User: The target is a C-type lectin domain-containing protein from Oreochromis, possibly just one domain of it, and the binder is a nanobody.

Target sequence: HDMKPKKQCPNGWTEYSNLCFIYVFHAMSWAQAQRNCDFMKANLASVHTFEEYKFVQHLIFNSTHASQQTWLGGSDAQENGYWFWIDGTQFRYTNWYWCPGQPNNDYFTSERCLQINSSGKCWDNKSCTNLLPSVCVKNIESFLGHSKA

Starting nanobody: QVQLVESGGGLVQAGGSLRLSCAASRRTSDLDFMAWFRQAPGKEREFVAKISWLSGTTTYGDSVKGRFTISRDNAEYLVYLQMDSLKPEDTAVYYCAAFYFYYSGGLLDFKFYWGQGTQVTVSS

Backbone model:
């Protein structure tokens, strides 16, 4: 009887730093993309370090053979100008991946959602109803030899 | 459109426990998740916990992991926050939030709704 946990991402997911990532090709609104991730027990991806940023860009490029515009899990819809990651991790202002002049908090647009690779290899805020592919992330799960209901 | 009503706040000694609850007034909407945030005087609002309505998946802020537990009653649109091993640092106004899907012009979008908050004070 093996009681030692074994950490492994599901088939089709890419492991990075004790997390599992998947690129979702189907273009969806930000809300639909988050619902899709949630169905897989995941969230739209967050980025906290330069190494994570490089990994996410690598994932996108390996999946699409381009720097494809892609939804990530950032939004300021809870309070304009105050960004959060939908996965609950801390959004830190030391993340320098915003494109020049971003984020743009124009009163007359509802650009409340974070995407990567719009105007350059950087982040941009866009209308949450734009249809884009996405990246989901979840914690890598240990297998302990027991099924959960 | 959606009203969130928090309850259960109060004064408690360090090491004690408290249970917050939040009720959503609309029961037929496409609710995606409910969450708790908190804000101490002079500080930014901080994520505490969330629970997905679809999957039941829970997420916790680092400062409360292992001490707080979020749970739900799907049928009544209620969310609970069980707070154990409370510390003076947990003193804050606790806000319930709900994230709803809706359609706008045939596209799926979302809206946050916020409660008015309930005060939790943890004394030494």
């Amino acid at each position: 009887h093996d009681m030692k946990p074994k950490k492994q991402c599901p088939n089709g997911w890419t492991e990075y730093s004790n997390l599992c990532f998947i690129y979702v090709f189907h273009a969806m609104s930000w809300a639909q993309a988050q619902r899709n991730c949630d169905f897989m027990k995941a969230n739209l991806a967050s980025v906290h370090t330069f190494e994570e940023y490089k990994f996410v860009q690598h994932l996108i490029f390996n999946s699409t053979h381009a720097s494809q515009q892609t939804w990530l899990g950032g939004s300021d819809a809870q309070e304009n100008g105050y960004w959060f990651w939908i996965d609950g991790t801390q959004f830190r202002y030391t993340n320098w991946y915003w494109c020049p002049g971003q984020p743009n908090n124009d009163y007359f647009t509802s650009e409340r959602c974070l995407q990567i690779n719009s105007s350059g290899k950087c982040w941009d805020n866009k209308s949450c109803t734009n249809l884009l592919p996405s990246v989901c992330v979840k914690n890598i799960e240990s297998f302990l030899g027991h099924s959960k209901a | 459109q959606v009203q969130l009503v928090e309850s259960g706040g109060g004064l408690v000694q360090a090491g004690g426990s408290l249970r917050l609850s939040c009720a959503a007034s609309r029961r037929t909407s496409d609710l995606d998740f409910m969450a708790w945030f908190r804000q101490a005087p002079g500080k930014e609002r901080e994520f505490v916990a969330k629970i997905s309505w679809l999957s039941g998946t829970t997420t916790y802020g680092d400062s409360v992991k292992g001490r707080f537990t979020i749970s739900r009653d799907n049928a009544e649109y209620l969310v609970y926050l069980q707070m154990d091993s409370l510390k003076p640092e947990d003193t804050a106004v606790y806000y319930c939030a709900a994230f709803y899907f809706y359609y706008s012009g045939g596209l799926l979008d979302f809206k946050f709704y916020w409660g008015q908050g309930t005060q939790v004070t943890v004394s030494s």

How does this design sit on the target?

Reply: It covers a helical stretch, target W30 to F39, and neighbouring loops. In the binder's CDR2, S52 and S55 hydrogen-bond to target D38, and K50 to target N43. CDR3 lays F99, F101 and F110 against the helix and F112 against the loops, while framework F37 and W114 meet target Q78. Numbering runs sequentially along each chain, not by an antibody scheme. All structures and outcomes here are computed predictions about the interface, not measurements.

User: Binder F112 in CDR3 rests against target A77, Q78 and F84. What does F112Y do?

Reply: Predicted affinity decreases, and the variant has no reliable placement. The added hydroxyl may be hard to accommodate in a partly nonpolar site.

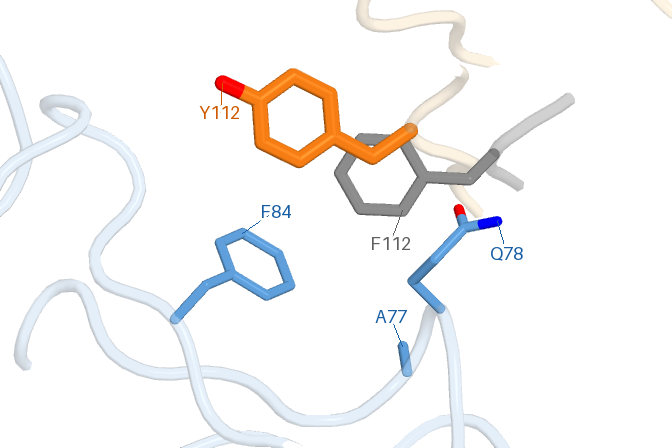
F112Y beside target A77, Q78 and F84, with the old side chain gray, the new one orange and target residues blue. Dashes in these pictures mark polar contacts in a single prediction; the text follows the consensus of the predictions, so the two can differ.

User: Binder F101, also in CDR3, lies against target A31 and R35. What about F101W?

Reply: That edit is predicted to be harmful. The binding pose becomes uncertain, so I can only suggest that the larger ring fits poorly against the helix.

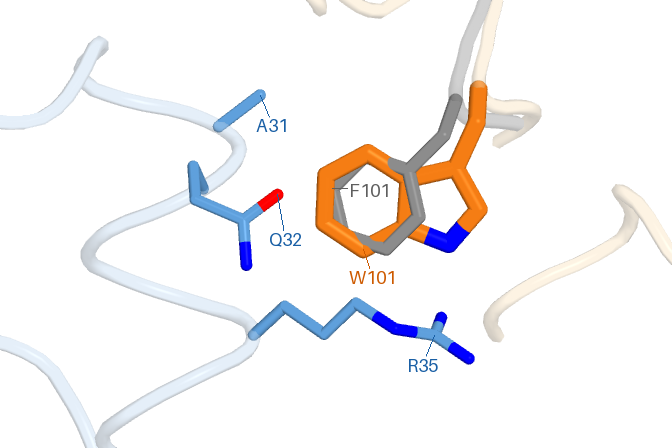
F101W with target A31, Q32 and R35.

User: Suppose F101V replaces that ring, and D109E lengthens the CDR3 residue touching target T129?

Reply: Predicted binding is weaker, with no dependable pose. Valine may cover too little of the helix, but either edit could be responsible.

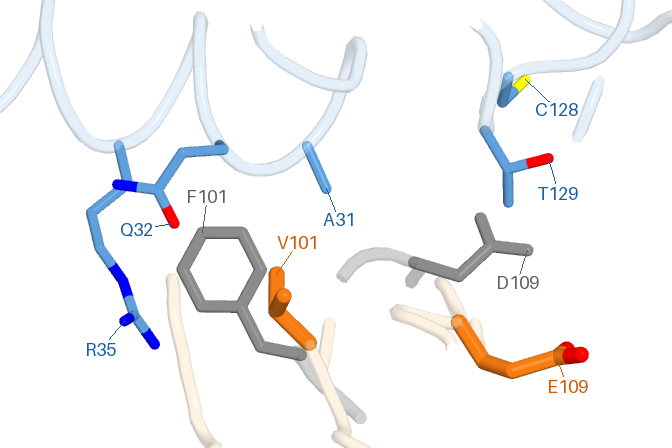
F101V and D109E overlaid on the earlier pose, near target A31, Q32, R35, C128 and T129.

User: Binder S55 hydrogen-bonds to target D38. How does S55Q fare with D109E by target T129 and F112Y by A77, Q78 and F84?

Reply: The modelled interaction gets weaker, and the placement is unclear. F112Y is unfavorable alone, so this says little about the other two edits.

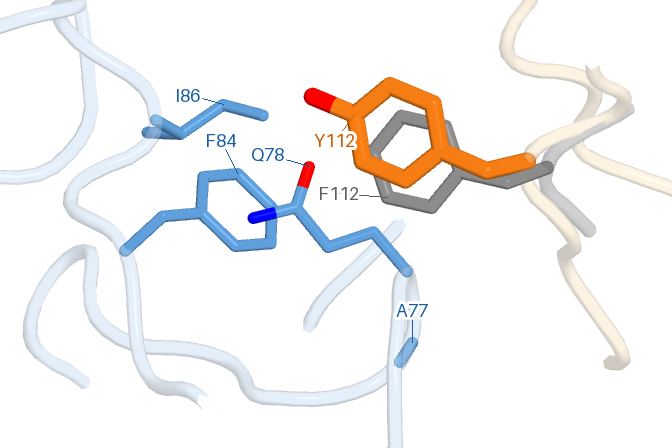
F112Y from this variant, overlaid on the earlier pose near target A77, Q78, F84 and I86.

User: Binder F99 in CDR3 contacts target W30. What if F99W joins F101W, over target A31 and R35?

Reply: Predicted affinity is lower, and no convincing pose emerges. Two larger rings may crowd the helix, though F101W could account for the result by itself.

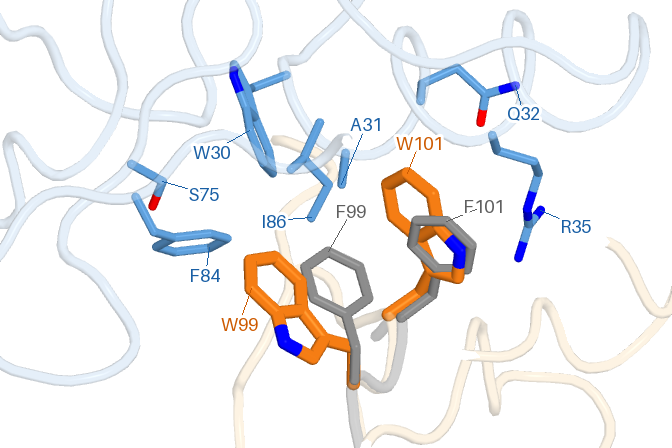
F99W and F101W overlaid on the earlier pose, near target W30, A31, Q32, R35, S75, F84 and I86.

User: Take T59G, L108N and F112I. Binder T59 touches target D87, L108 meets Q32 and makes a backbone hydrogen bond to S29, and F112 lies by A77, Q78 and F84.

Reply: The combination is predicted to be harmful and leaves the pose in doubt. Each edit gives up nonpolar surface, a plausible cause that can't be pinned on one position.

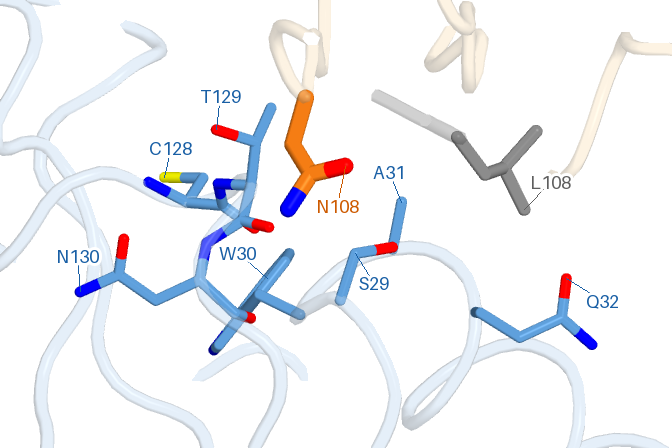
L108N overlaid on the earlier pose, near target S29, W30, A31, Q32, C128, T129 and N130.

User: And F112W, for the ring against target A77, Q78 and F84?

Reply: Predicted affinity increases, and this becomes the working design. W112 keeps those partners, although binder F37 loses its contact with target Q78 and W114 its hydrogen bond to that residue's backbone. The broader ring probably covers the patch better, without placing a hydroxyl where tyrosine would.

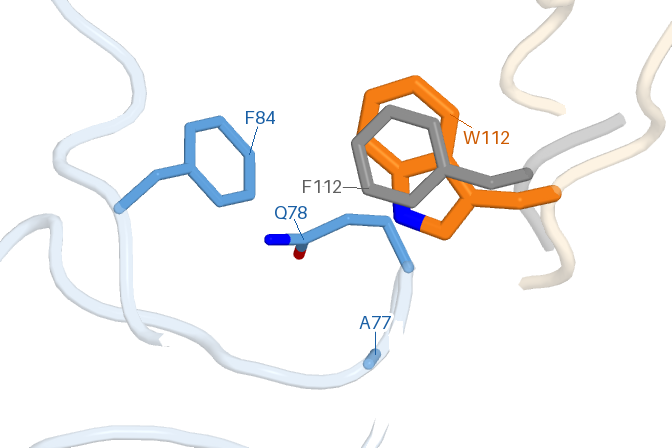
F112W with target A77, Q78 and F84.

User: Binder F99 now touches target W30 and A31, F101 touches A31 and R35, and T58 in CDR2 has no regular partner. What about T58I, F99L and F101Q?

Reply: Predicted binding is much weaker, with no trustworthy pose. Removing both rings from the helix may be too costly, but the edits aren't separated.

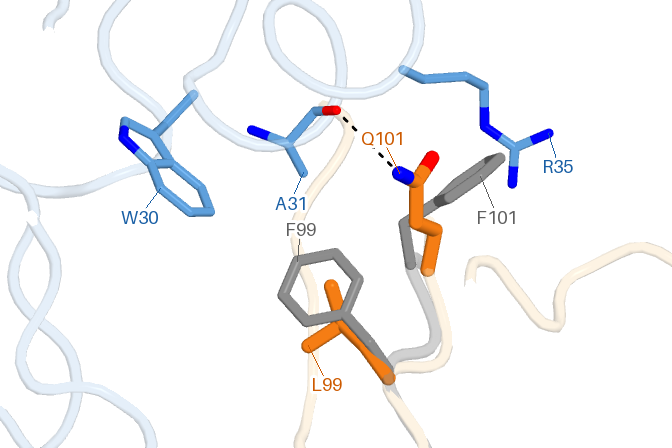
F101Q and F99L with target W30, A31 and R35.

User: What does F101E do alone, replacing the ring on target A31 and R35?

Reply: Predicted affinity decreases sharply. Glutamate could pair with R35 in principle, but no settled pose supports that here. In this background, the charge apparently can't make up for the lost ring.

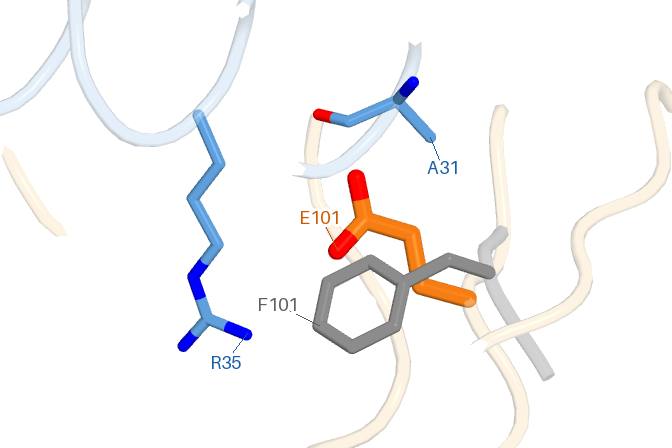
F101E overlaid on the earlier pose, beside target A31 and R35.

User: Binder T57 in CDR2 only grazes target D38 and K41. How about T57I?

Reply: Predicted affinity is essentially unchanged, and the working design keeps T57. I57 leans on target K41, and elsewhere binder R45 gains a salt bridge to target E79. Those contacts seem to bring little net benefit.

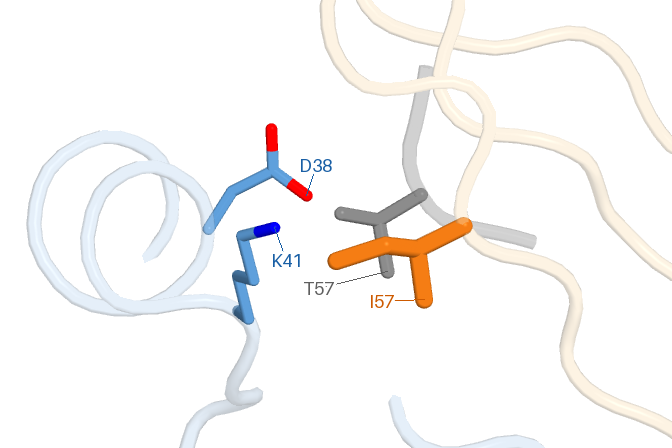
T57I with target D38 and K41.

User: Consider D32Y, G56N and F101E. Binder D32 in CDR1 brushes target R35, G56 in CDR2 has no lasting contact, and F101 sits on A31 and R35.

Reply: The modelled interaction gets much stronger, so all three edits enter the working design. Binder Y32 lies along target Q34, R35 and D38, hydrogen-bonding to Q34's side chain and backbone. E101 forms a salt bridge with R35, and binder L54, L107 and L108 gain contacts, while N56 stays unengaged.

Since F101E alone is predicted to be harmful, context matters. Y32 may supply the packing that lets the salt bridge form, though a role for N56 can't be excluded.

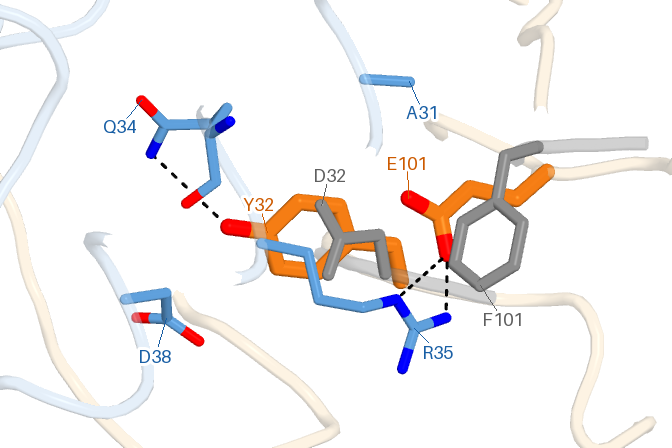
D32Y and F101E with target A31, Q34, R35 and D38.

User: What about S52A, L107D and L108M? Binder S52 hydrogen-bonds to target D38, L107 touches T129 and L131, and L108 contacts S29, A31 and Q32.

Reply: Predicted affinity is far lower. A52 touches D38 without the hydrogen bond, D107 has no stable partner, and M108 only skims T129. Binder Y32 also lets go of target Q34. New contacts, including a salt bridge from binder K50 to D38, apparently don't offset these losses.

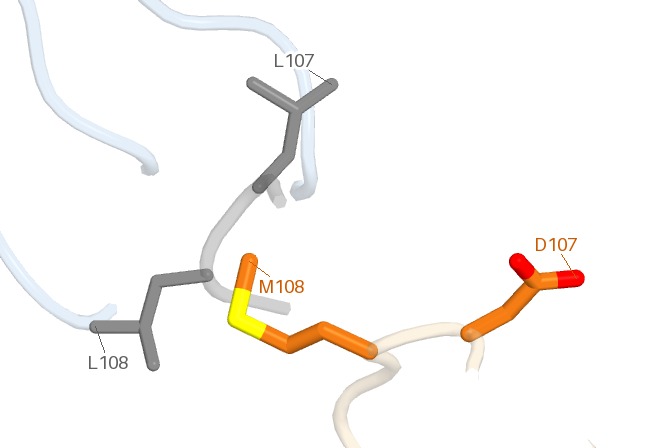
L108M and L107D, with the old binder overlaid on the new pose and no target residue near enough to draw.

User: Binder W53 in CDR2 makes no consistent contact, and F99 rests on target W30. What happens with W53F and F99L?

Reply: The pair is predicted to be helpful and joins the working design. F53 remains unengaged, and L99 just brushes target I86. Binder L54 gains target D38 and F110 gains Q34, while Y32 and L107 shed some contacts. The smaller side chains may let their neighbours settle, but the contacts don't clearly explain the gain.

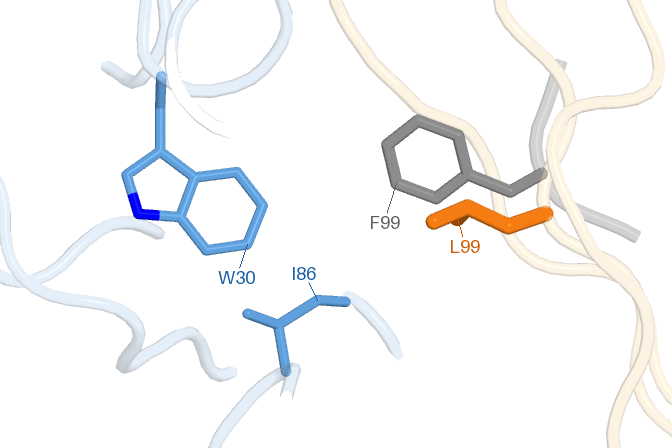
F99L with target W30 and I86.

User: Binder Y32 now lies against target Q34 and D38 and hydrogen-bonds to both. What does Y32N do?

Reply: Predicted binding is much weaker, and the pose is unresolved. Asparagine can form hydrogen bonds, but probably lacks the reach and flat surface that tyrosine offers the helix.

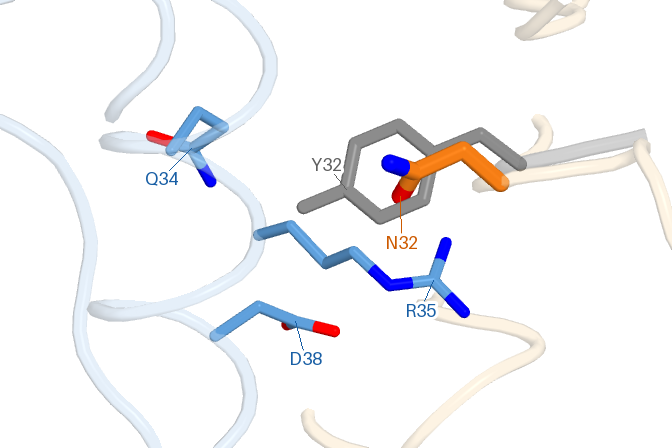
Y32N with target Q34, R35 and D38.

User: And S52F with L108I? Binder S52 hydrogen-bonds to target D38, while L108 meets S29 through its backbone and touches A31 and Q32.

Reply: Predicted affinity decreases steeply, with no credible placement. Phenylalanine removes a hydroxyl and adds bulk beside D38, and isoleucine branches closer to the backbone. Either could disturb the fit.

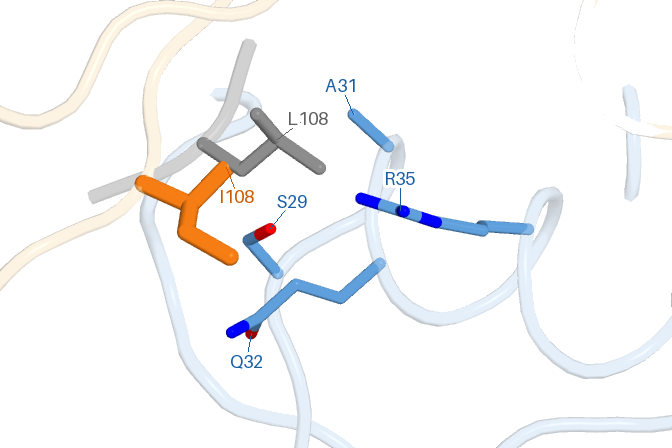
L108I with target S29, A31, Q32 and R35.

User: What about L108Y alone, at that same spot by target S29, A31 and Q32?

Reply: It is predicted to be very harmful. Y108 keeps Q32 but loses A31 and the backbone bond to S29, and binder K50 loses its hydrogen bond to the backbone of target I86. The ring is probably too bulky to sit as leucine does.

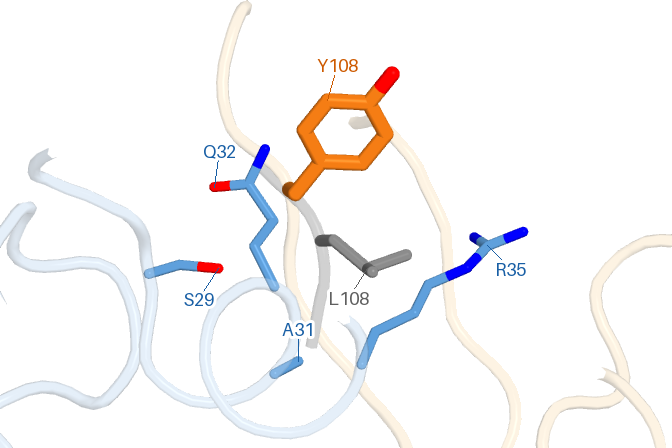
L108Y with target S29, A31, Q32 and R35.

User: Take S55D, L99I and F110M. Binder S55 hydrogen-bonds to target D38, L99 grazes I86, and F110 lies against W30, A31 and Q34.

Reply: The modelled interaction gets far weaker, and the variant can't be placed with confidence. Aspartate may repel D38, and methionine lacks F110's flat face, but neither effect is isolated.

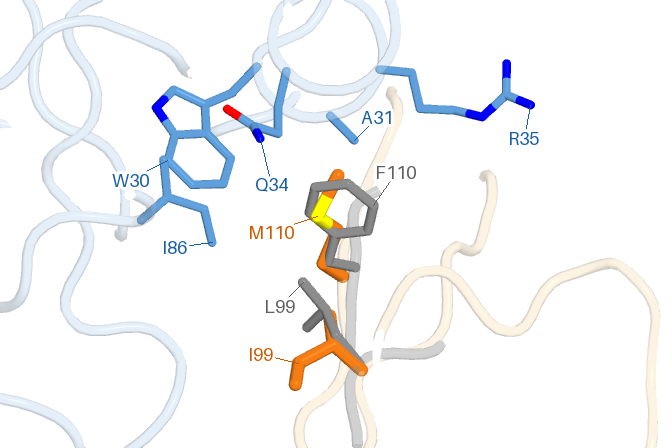
F110M and L99I overlaid on the earlier pose, near target W30, A31, Q34, R35 and I86.

User: How do Y32F, L107R and D109E fare? Binder Y32 hydrogen-bonds to target Q34 and D38, and L107 and D109 both touch T129.

Reply: Predicted affinity is much lower, and the pose shifts. F32 contacts Q34, R35 and D38 without hydrogen bonds, R107 hardly reaches T129, and E109 disengages. Backbone-mediated bonds from binder K50 and L108 also disappear, although T57 gains a bond to D38. The missing hydroxyl may matter, but so may the edits near T129.

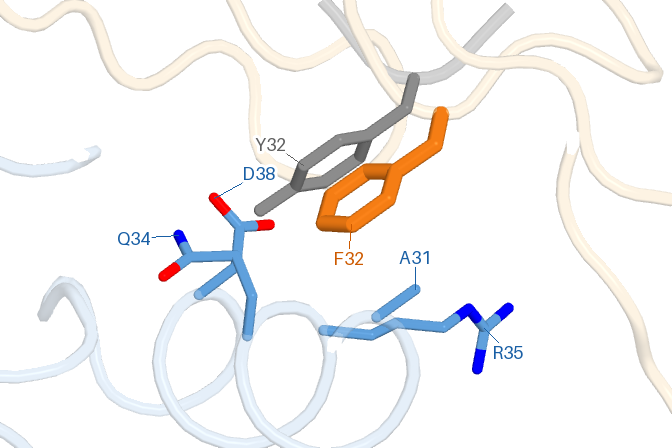
Y32F with target A31, Q34, R35 and D38.

User: Which design comes out best overall?

Reply: The one carrying D32Y, W53F, G56N, F99L, F101E and F112W. Its predicted binding is much stronger than the starting design's, and its interface is modelled with confidence.

Final nanobody: QVQLVESGGGLVQAGGSLRLSCAASRRTSDLYFMAWFRQAPGKEREFVAKISFLSNTTTYGDSVKGRFTISRDNAEYLVYLQMDSLKPEDTAVYYCAALYEYYSGGLLDFKWYWGQGTQVTVSS

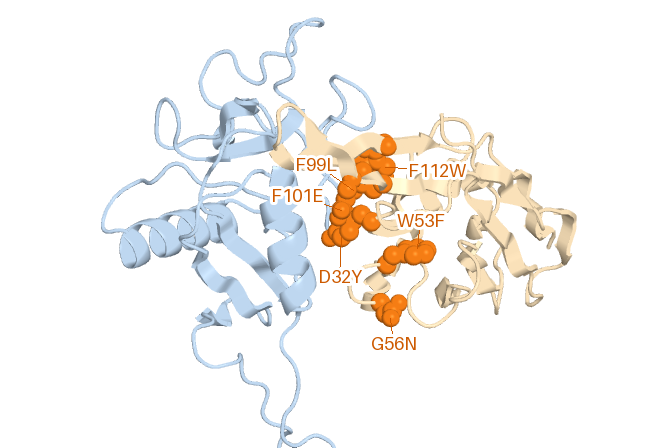
The whole final complex, with the target pale blue, the binder pale orange and side chains that differ from the start as orange spheres.

User: So what does this target want from a binder?

Reply: The predictions favor close coverage of its helix, supported by polar bonds. At binder position 32, tyrosine offers a ring and hydrogen bonds to target Q34 and D38. Glutamate at 101 pairs with target R35, but is favored only alongside D32Y and G56N. Binder S52 and S55 present small hydroxyls to D38, and F110 covers target W30, A31 and Q34, though those positions are only edited in combinations.

On the loops, the predictions favor tryptophan at binder 112 against target A77, Q78 and F84, and leucine at 108, linking target S29 to the helix. The best design also keeps binder K50 bonded to target N43 and I86, and L107 and D109 against T129.

They argue against tyrosine at 108 or 112, asparagine at 32, and tryptophan or an unsupported glutamate at 101. More tentatively, they favor avoiding bulk or negative charge beside target D38, and long charged side chains beside T129.